Mutating an antibody Fv against a polymer-forming cytoskeletal protein

The target was a polymer-forming cytoskeletal protein from Alphaproteobacteria.

Target sequence: MKAVHGNLDGPLALDEDIALYGRVSGGATVRSGKRFILHGTIAGDLRVEKDARAVVRGTVAGRIYNDGGRVELFGMADAIASSSRDGVTIIDPAAHVLGGGKPRSAAPRRSGTRHLPL

Starting Fv: VH: EVKLLESGPGLVQPSQTLSLTCTVSGFSLSSSDVSWVRQPPGKGLEWIAAIYYNGKTYYNSALKSRLSINRDTSKSQVFLKMNSLQTEDTAIYFCTRLKFKELELYWGPGTMVTVSS VL: DIQMTQSPPSLSASLGDKVTITCQASQDINGLLAWYQQKPGKAPRQLIRYADTLLLGTPSRFSGSGSGRDFSFSISNVASEDIASYYCLQLNPPYTFGAGTKLEIK

The two are predicted to dock like this:
Amino acid sequence: MKAVHGNLDGPLALDEDIALYGRVSGGATVRSGKRFILHGTIAGDLRVEKDARAVVRGTVAGRIYNDGGRVELFGMADAIASSSRDGVTIIDPAAHVLGGGKPRSAAPRRSGTRHLPL
Amino acid sequence: EVKLLESGPGLVQPSQTLSLTCTVSGFSLSSSDVSWVRQPPGKGLEWIAAIYYNGKTYYNSALKSRLSINRDTSKSQVFLKMNSLQTEDTAIYFCTRLKFKELELYWGPGTMVTVSS
Amino acid sequence: DIQMTQSPPSLSASLGDKVTITCQASQDINGLLAWYQQKPGKAPRQLIRYADTLLLGTPSRFSGSGSGRDFSFSISNVASEDIASYYCLQLNPPYTFGAGTKLEIK
Repeated sequence: MKAVHGNLDGPLALDEDIALYGRVSGGATVRSGKRFILHGTIAGDLRVEKDARAVVRGTVAGRIYNDGGRVELFGMADAIASSSRDGVTIIDPAAHVLGGGKPRSAAPRRSGTRHLPL
Repeated sequence: EVKLLESGPGLVQPSQTLSLTCTVSGFSLSSSDVSWVRQPPGKGLEWIAAIYYNGKTYYNSALKSRLSINRDTSKSQVFLKMNSLQTEDTAIYFCTRLKFKELELYWGPGTMVTVSS
Repeated sequence: DIQMTQSPPSLSASLGDKVTITCQASQDINGLLAWYQQKPGKAPRQLIRYADTLLLGTPSRFSGSGSGRDFSFSISNVASEDIASYYCLQLNPPYTFGAGTKLEIK
């Protein structure tokens, strides 16, 4: 998994497995089949495509869209929404979902430690 | 157009309870976050409380035991209550709207609260 | 709560100088930092978001930098309209302002 430091201008489409320690402005998309670990910050939305995986230990200063992938939140996000019932979203008890914007009707979360009615 | 307007009693006595209202327009409280910030005369800014669109509240830990933030989304109003007022609670109280993704605050003009005998 | 240590508490500068203000957080704040300017009798005006990104309408002589716990704000070519107090704000709830820096022009 490639470690990336520093600040990047997005929006980014993540076409390889990445661990990010810096900041991405304009949001990011984890493409199908890719793995993403966020230690830094997404200044924008994070979209996780079908069969993609994201581990958020840092901050998404926006909404996480789970479009059929696997999302594990340990850090902080403004909101989480799912557009696919096939996705898996797990929210650690220590994680923070701050809320912002209008929540969508969420797909069922399979094995989270917290359910989000957002 | 986003607008926030604070209203309050102006002058209150020590040990009394402060009640402030922030009336908002140009956005819905059910989709936005609102905070209160105060500034004593000649001193710095102090964030004191927030209520998020989902009703979750956050408080400055040094003041938390005396604070309550609530809202009425149908009236577009946010309320701050502060118990056991002291003279050092004299400040301008601002209402703000936070756009968290943009890390931007929109400010009301503030309302002066004086705590004096 | 996250403590924000802002330095210096006051600055005196000549027109055209470069000045620098610092804020240090008690823990990593993931770049969730804003900078504000406040002129006497007015509500604060936000200049910078995400530590280094100027808001629309912020003059280019203002700049910000930093990451982790350590952040700087600079004014190049200081002008008379820059007489104000300056504050950092960290935006991990509960939010915390720095104590402020008062800028005077000689």

The site ran across several strands and their neighboring loops. The light chain covered target N7, R23, T41, A43, T59 and A61, while the heavy chain reached the acidic target residues D45 and D78 and the loop from target L98 to G100. Binder residues are marked heavy or light, and numbering is sequential along each chain. All structures and changes in binding were computed, and none was checked by experiment.

Step 1. Light Y50H ranked far worse than the starting design. In CDR-L2, the tyrosine had rested against target R23, A43 and A61. The variant could not be placed reliably on the target, so it is only an inference that the smaller, more polar histidine covered this patch poorly.

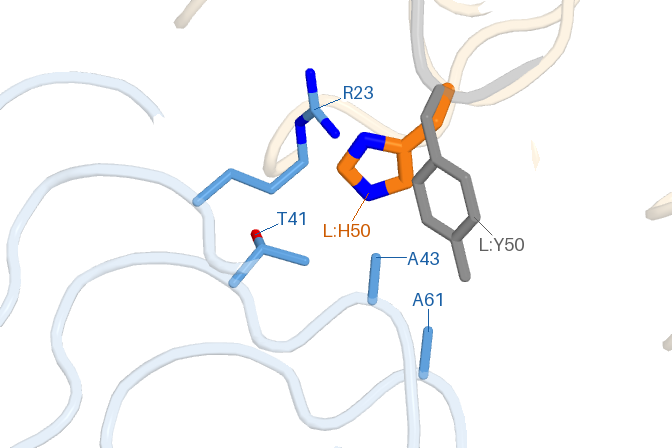
Light Y50H laid onto the earlier pose, with the old side chain gray, the new one orange, and target R23, T41, A43 and A61 blue. In every panel, a dashed line is a polar contact in that particular model; the description keeps to bonds found in a majority of the models.

Step 2. Heavy K56M was predicted to be strongly deleterious. This CDR-H2 lysine had only grazed target V97, and the methionine variant gave no dependable pose. The mutation removed a positive charge, but so slight a contact did not explain the loss.

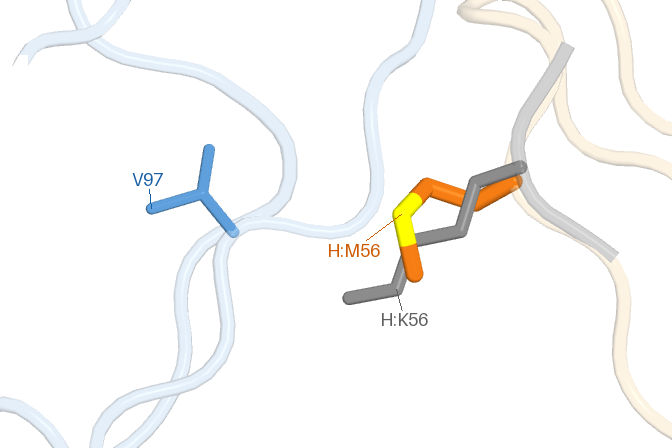
Heavy K56M laid onto the earlier pose, beside target V97.

Step 3. With heavy S31G, predicted affinity was much lower. The CDR-H1 serine had made no lasting contact with the target, and the variant's binding mode was uncertain. Glycine may have loosened the loop, although the contacts offered no evidence for this.

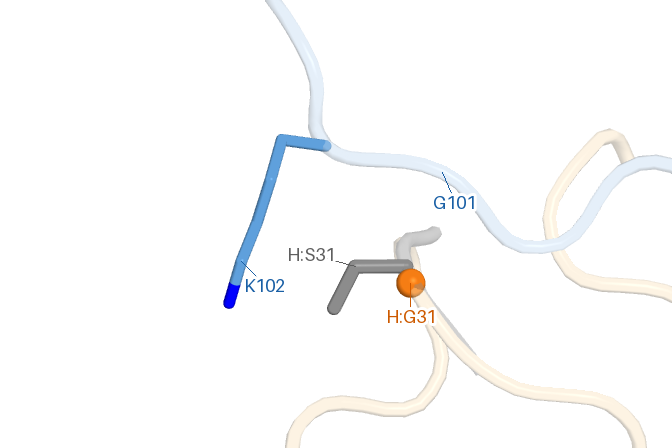
Heavy S31G with target G101 and K102.

Step 4. Heavy S30V/S31A also ranked far worse. Neither CDR-H1 serine had touched the target steadily, and no trustworthy complex emerged with nonpolar side chains in their place. The contacts gave no explanation, and the two mutations could not be judged separately. The starting design remained the running best.

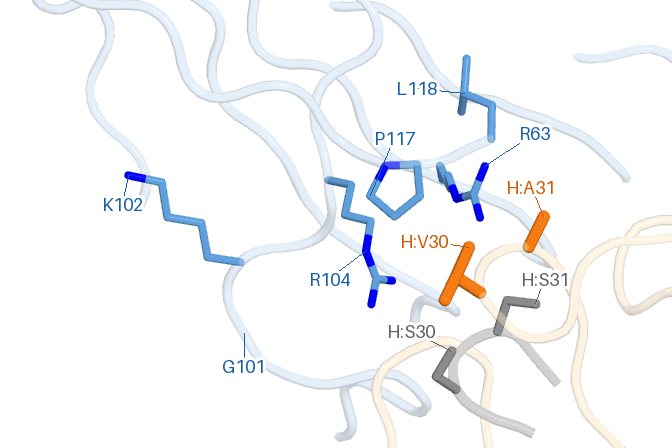
Heavy S30V/S31A with target R63, G101, K102 and R104.

Step 5. Heavy Y53D was predicted to be beneficial and became the running best. The CDR-H2 tyrosine had lain against target G99 and G100, whereas the aspartate only brushed target L98 through G101. Next door, heavy N54 gained a hydrogen bond to the backbone of target L98. The shorter side chain may have let the loop settle into that bond, offsetting the lost packing.

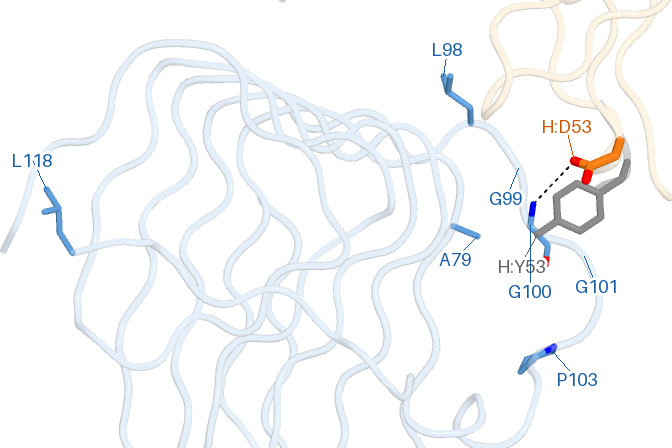
Heavy Y53D with target L98, G99, G100 and G101.

Step 6. Light G31Y ranked far worse than the new running best and was set aside. The CDR-L1 glycine had had no stable target contact, and the tyrosine variant could not be docked with confidence. The ring was apparently hard to accommodate in this design, for reasons the contacts did not show.

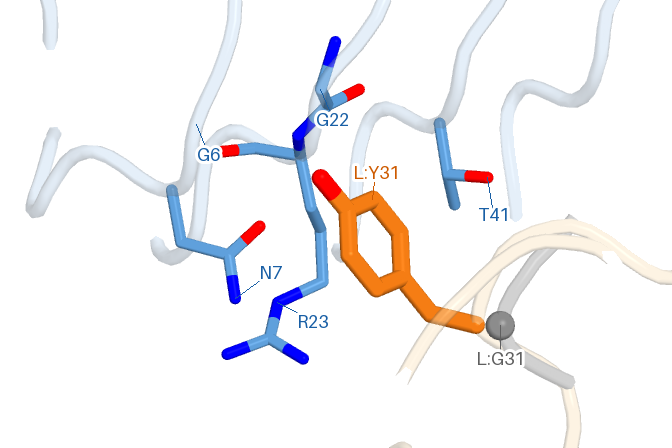
Light G31Y laid onto the earlier pose, with target N7, G22, R23 and T41.

Step 7. Heavy F100I lowered predicted affinity sharply. From CDR-H3, the phenylalanine had packed against target A61, M76, D78 and L98, linking a strand to the nearby loops. No reliable pose was found with isoleucine. Since both residues are hydrophobic, shape was a plausible cause: isoleucine branches right beside the backbone, where room may have been short.

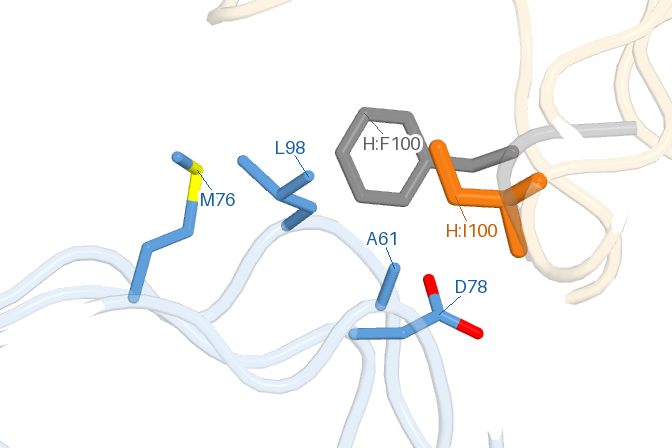
Heavy F100I with target A61, M76, D78 and L98.

Step 8. Light Y50F was predicted to be strongly deleterious. The phenylalanine still lay against target R23, A43 and A61 and also reached target T41. However, this position's backbone hydrogen bond to target R23 disappeared, as did the bond from heavy N54 to target L98. Removing only a hydroxyl thus disturbed both chains, which suggested that the tyrosine helped set how the Fv sat.

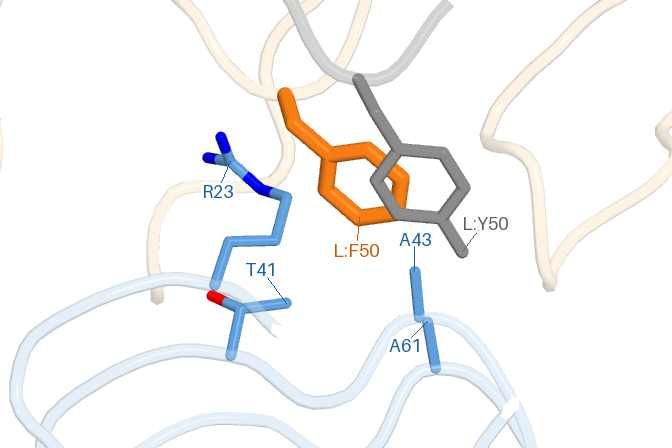
Light Y50F with target R23, T41, A43 and A61.

Step 9. Heavy D33A/D53Y ranked better and was carried forward. In CDR-H1, heavy D33 had made no steady contact, and the alanine lightly touched target L98. The restored heavy Y53 replaced the aspartate's glancing contacts with packing along target V97 to G100 and a backbone-to-backbone hydrogen bond with target L98. Heavy Y52 and Y58 both came to rest on target H96, the former also hydrogen bonding to it. Heavy N54 lost its contacts with target L98 and G99, and heavy K101 left target G44. Because the design now differed from the start only by heavy D33A, its advantage over the start belonged to that mutation. Removing a charge near the hydrophobic target L98 probably let the heavy chain sit closer.

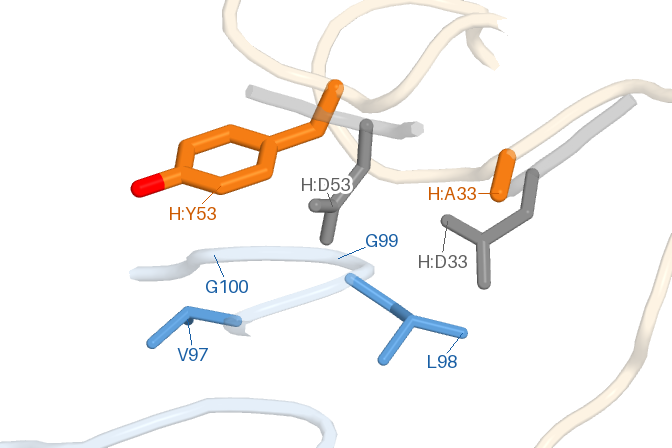
Heavy D33A/D53Y with target V97, L98, G99 and G100, the old binder laid onto the new pose.

Step 10. Predicted affinity was far lower for heavy Y52W/Y58L. The tryptophan kept the contact with target L98 but lost the packing and hydrogen bond to target H96. The leucine also let go of target H96 and found no other steady partner. Losing both CDR-H2 contacts with this histidine was the likely cost, though neither mutation was tested alone.

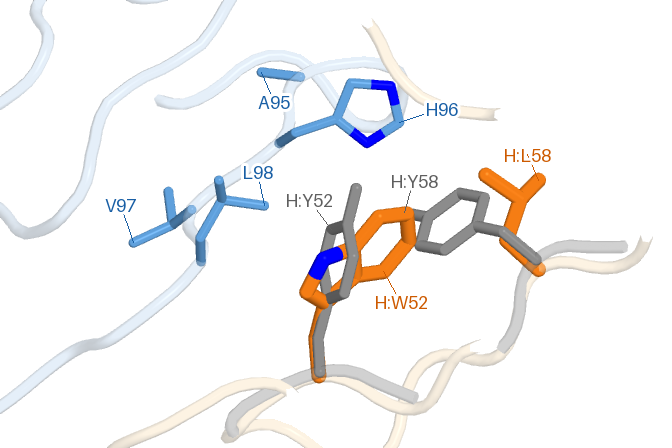
Heavy Y52W/Y58L with target A95, H96, V97 and L98.

Step 11. Heavy F100L/light G31Y was predicted to be beneficial and became the running best. The leucine gave up target T59 but kept the phenylalanine's contacts with target A61, M76, A77, D78 and L98. Where glycine had offered nothing, light Y31 lay against target N7, G22 and R23 and hydrogen bonded to target N7. Heavy A33 and heavy L98 closed in on target L98, and heavy S31 formed a backbone-to-backbone bond with target G100, while light N30 lost its backbone bond to target T41. Light G31Y had ranked far worse in step 6, so its effect seemed to depend on its surroundings. The leucine, the mutations from step 9, or both may have allowed a pose with room for the ring.

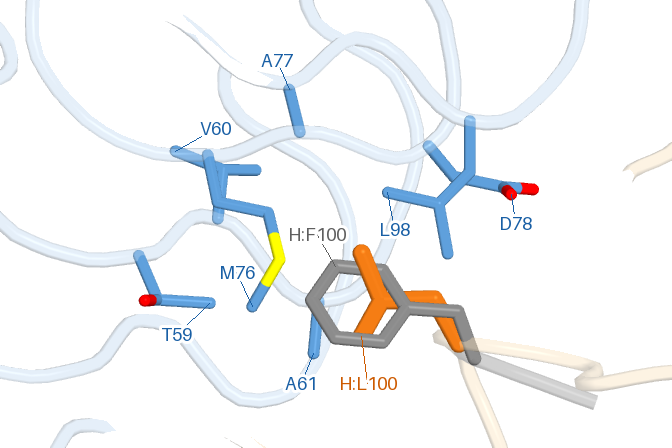
Heavy F100L with target T59, A61, M76, A77, D78 and L98.

Step 12. Heavy Y53S/light D52Y ranked far worse. The serine barely reached target L98, giving up the tyrosine's packing along that loop and its backbone bond. In CDR-L2, a salt bridge to target R23 gave way to faint contact with target N7 and R23. Heavy A33 lost target L98 and heavy Y52 lost target H96. New hydrogen bonds from heavy Y58 to target H96 and from light T53 to target R23 evidently did not compensate. Either mutation could have been responsible.

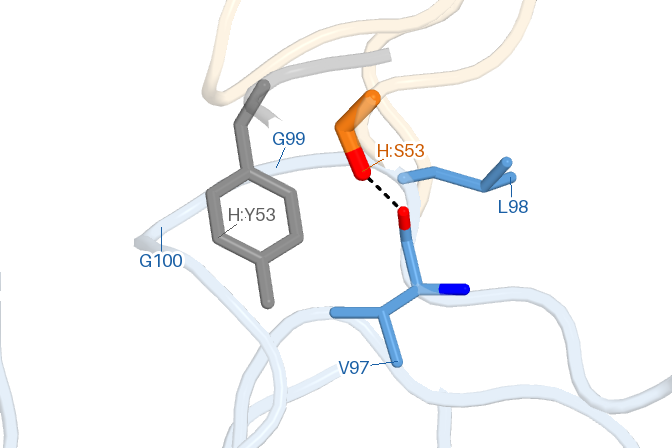
Heavy Y53S with target V97, L98, G99 and G100.

Step 13. Light D52L gave higher predicted affinity and was kept in the running best. The aspartate's salt bridge to target R23 was replaced by leucine packing against target N7 and R23, and light T53 gained a hydrogen bond to the arginine. Arginine has a long nonpolar stem as well as a charged tip. Covering it while a neighbor supplied the polar partner may have been worth more than the salt bridge.

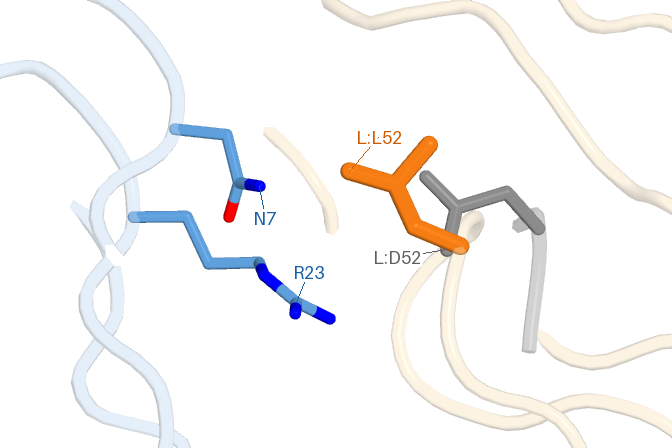
Light D52L with target N7 and R23.

Step 14. Heavy A33W was predicted to be highly deleterious. The alanine had sat against target L98, and the tryptophan variant yielded no credible pose. The large ring probably did not fit, consistent with a position suited to a small, uncharged side chain.

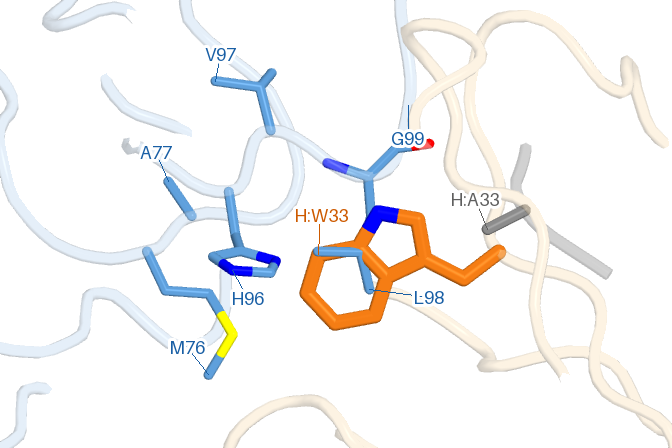
Heavy A33W laid onto the earlier pose, with target M76, H96, V97 and L98.

Step 15. Light Y31M ranked far worse than the running best. The tyrosine had by now been resting on target G22 and R23, and methionine kept only the arginine. Light N30 regained its backbone bond to target T41, and light Y50 regained packing on target R23 and A43. However, backbone hydrogen bonds were lost from heavy S31 to target G100 and from heavy L100 and K101 to target D78. The ring may therefore have supported a pose that also served the heavy chain.

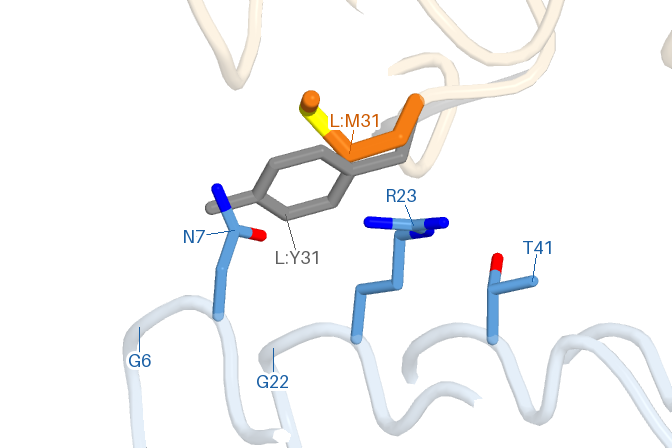
Light Y31M with target N7, G22, R23 and T41.

The best design overall came from step 13. It carried heavy D33A/F100L and light G31Y/D52L, and it ranked far better than the start, with a confidently predicted interface.

Final Fv: VH: EVKLLESGPGLVQPSQTLSLTCTVSGFSLSSSAVSWVRQPPGKGLEWIAAIYYNGKTYYNSALKSRLSINRDTSKSQVFLKMNSLQTEDTAIYFCTRLKLKELELYWGPGTMVTVSS VL: DIQMTQSPPSLSASLGDKVTITCQASQDINYLLAWYQQKPGKAPRQLIRYALTLLLGTPSRFSGSGSGRDFSFSISNVASEDIASYYCLQLNPPYTFGAGTKLEIK

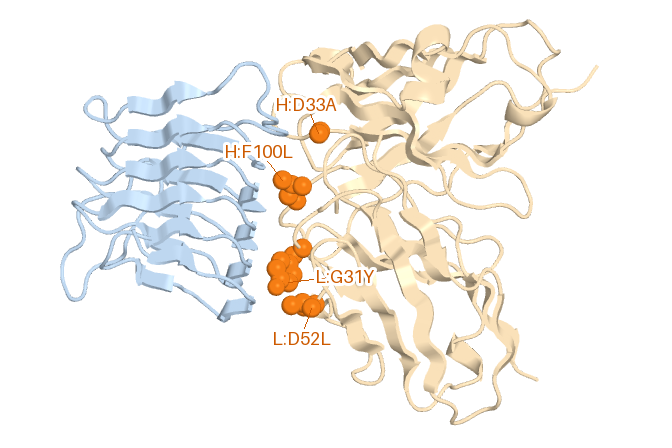
The whole final complex, with the target pale blue, the binder pale orange, and side chains that differ from the start as orange spheres.

On the heavy side, the predictions favored surrounding target L98 with uncharged side chains: a small alanine at heavy 33, leucines at heavy 98 and 100, and tyrosines at heavy 52 and 53. Heavy Y52 and Y58 held target H96, and backbone hydrogen bonds secured target L98 and G100. Heavy K101 supplied a positive charge for target D45 and joined heavy L100 in backbone bonding to target D78.

On the light side, they favored enclosing target R23 with tyrosines at light 31 and 50, a leucine at light 52 and a hydrogen bond from light T53, while light N30 and L32 covered target T41. Light Y31 and heavy L100 were favored only as a pair, in a design already carrying heavy A33.

The predictions argued against an acidic or very bulky residue at heavy 33, isoleucine at heavy 100, methionine at light 31, and even histidine or phenylalanine at light 50. They also disfavored the mutations tried at heavy S30, S31 and K56, so a residue with little target contact was not necessarily free to change.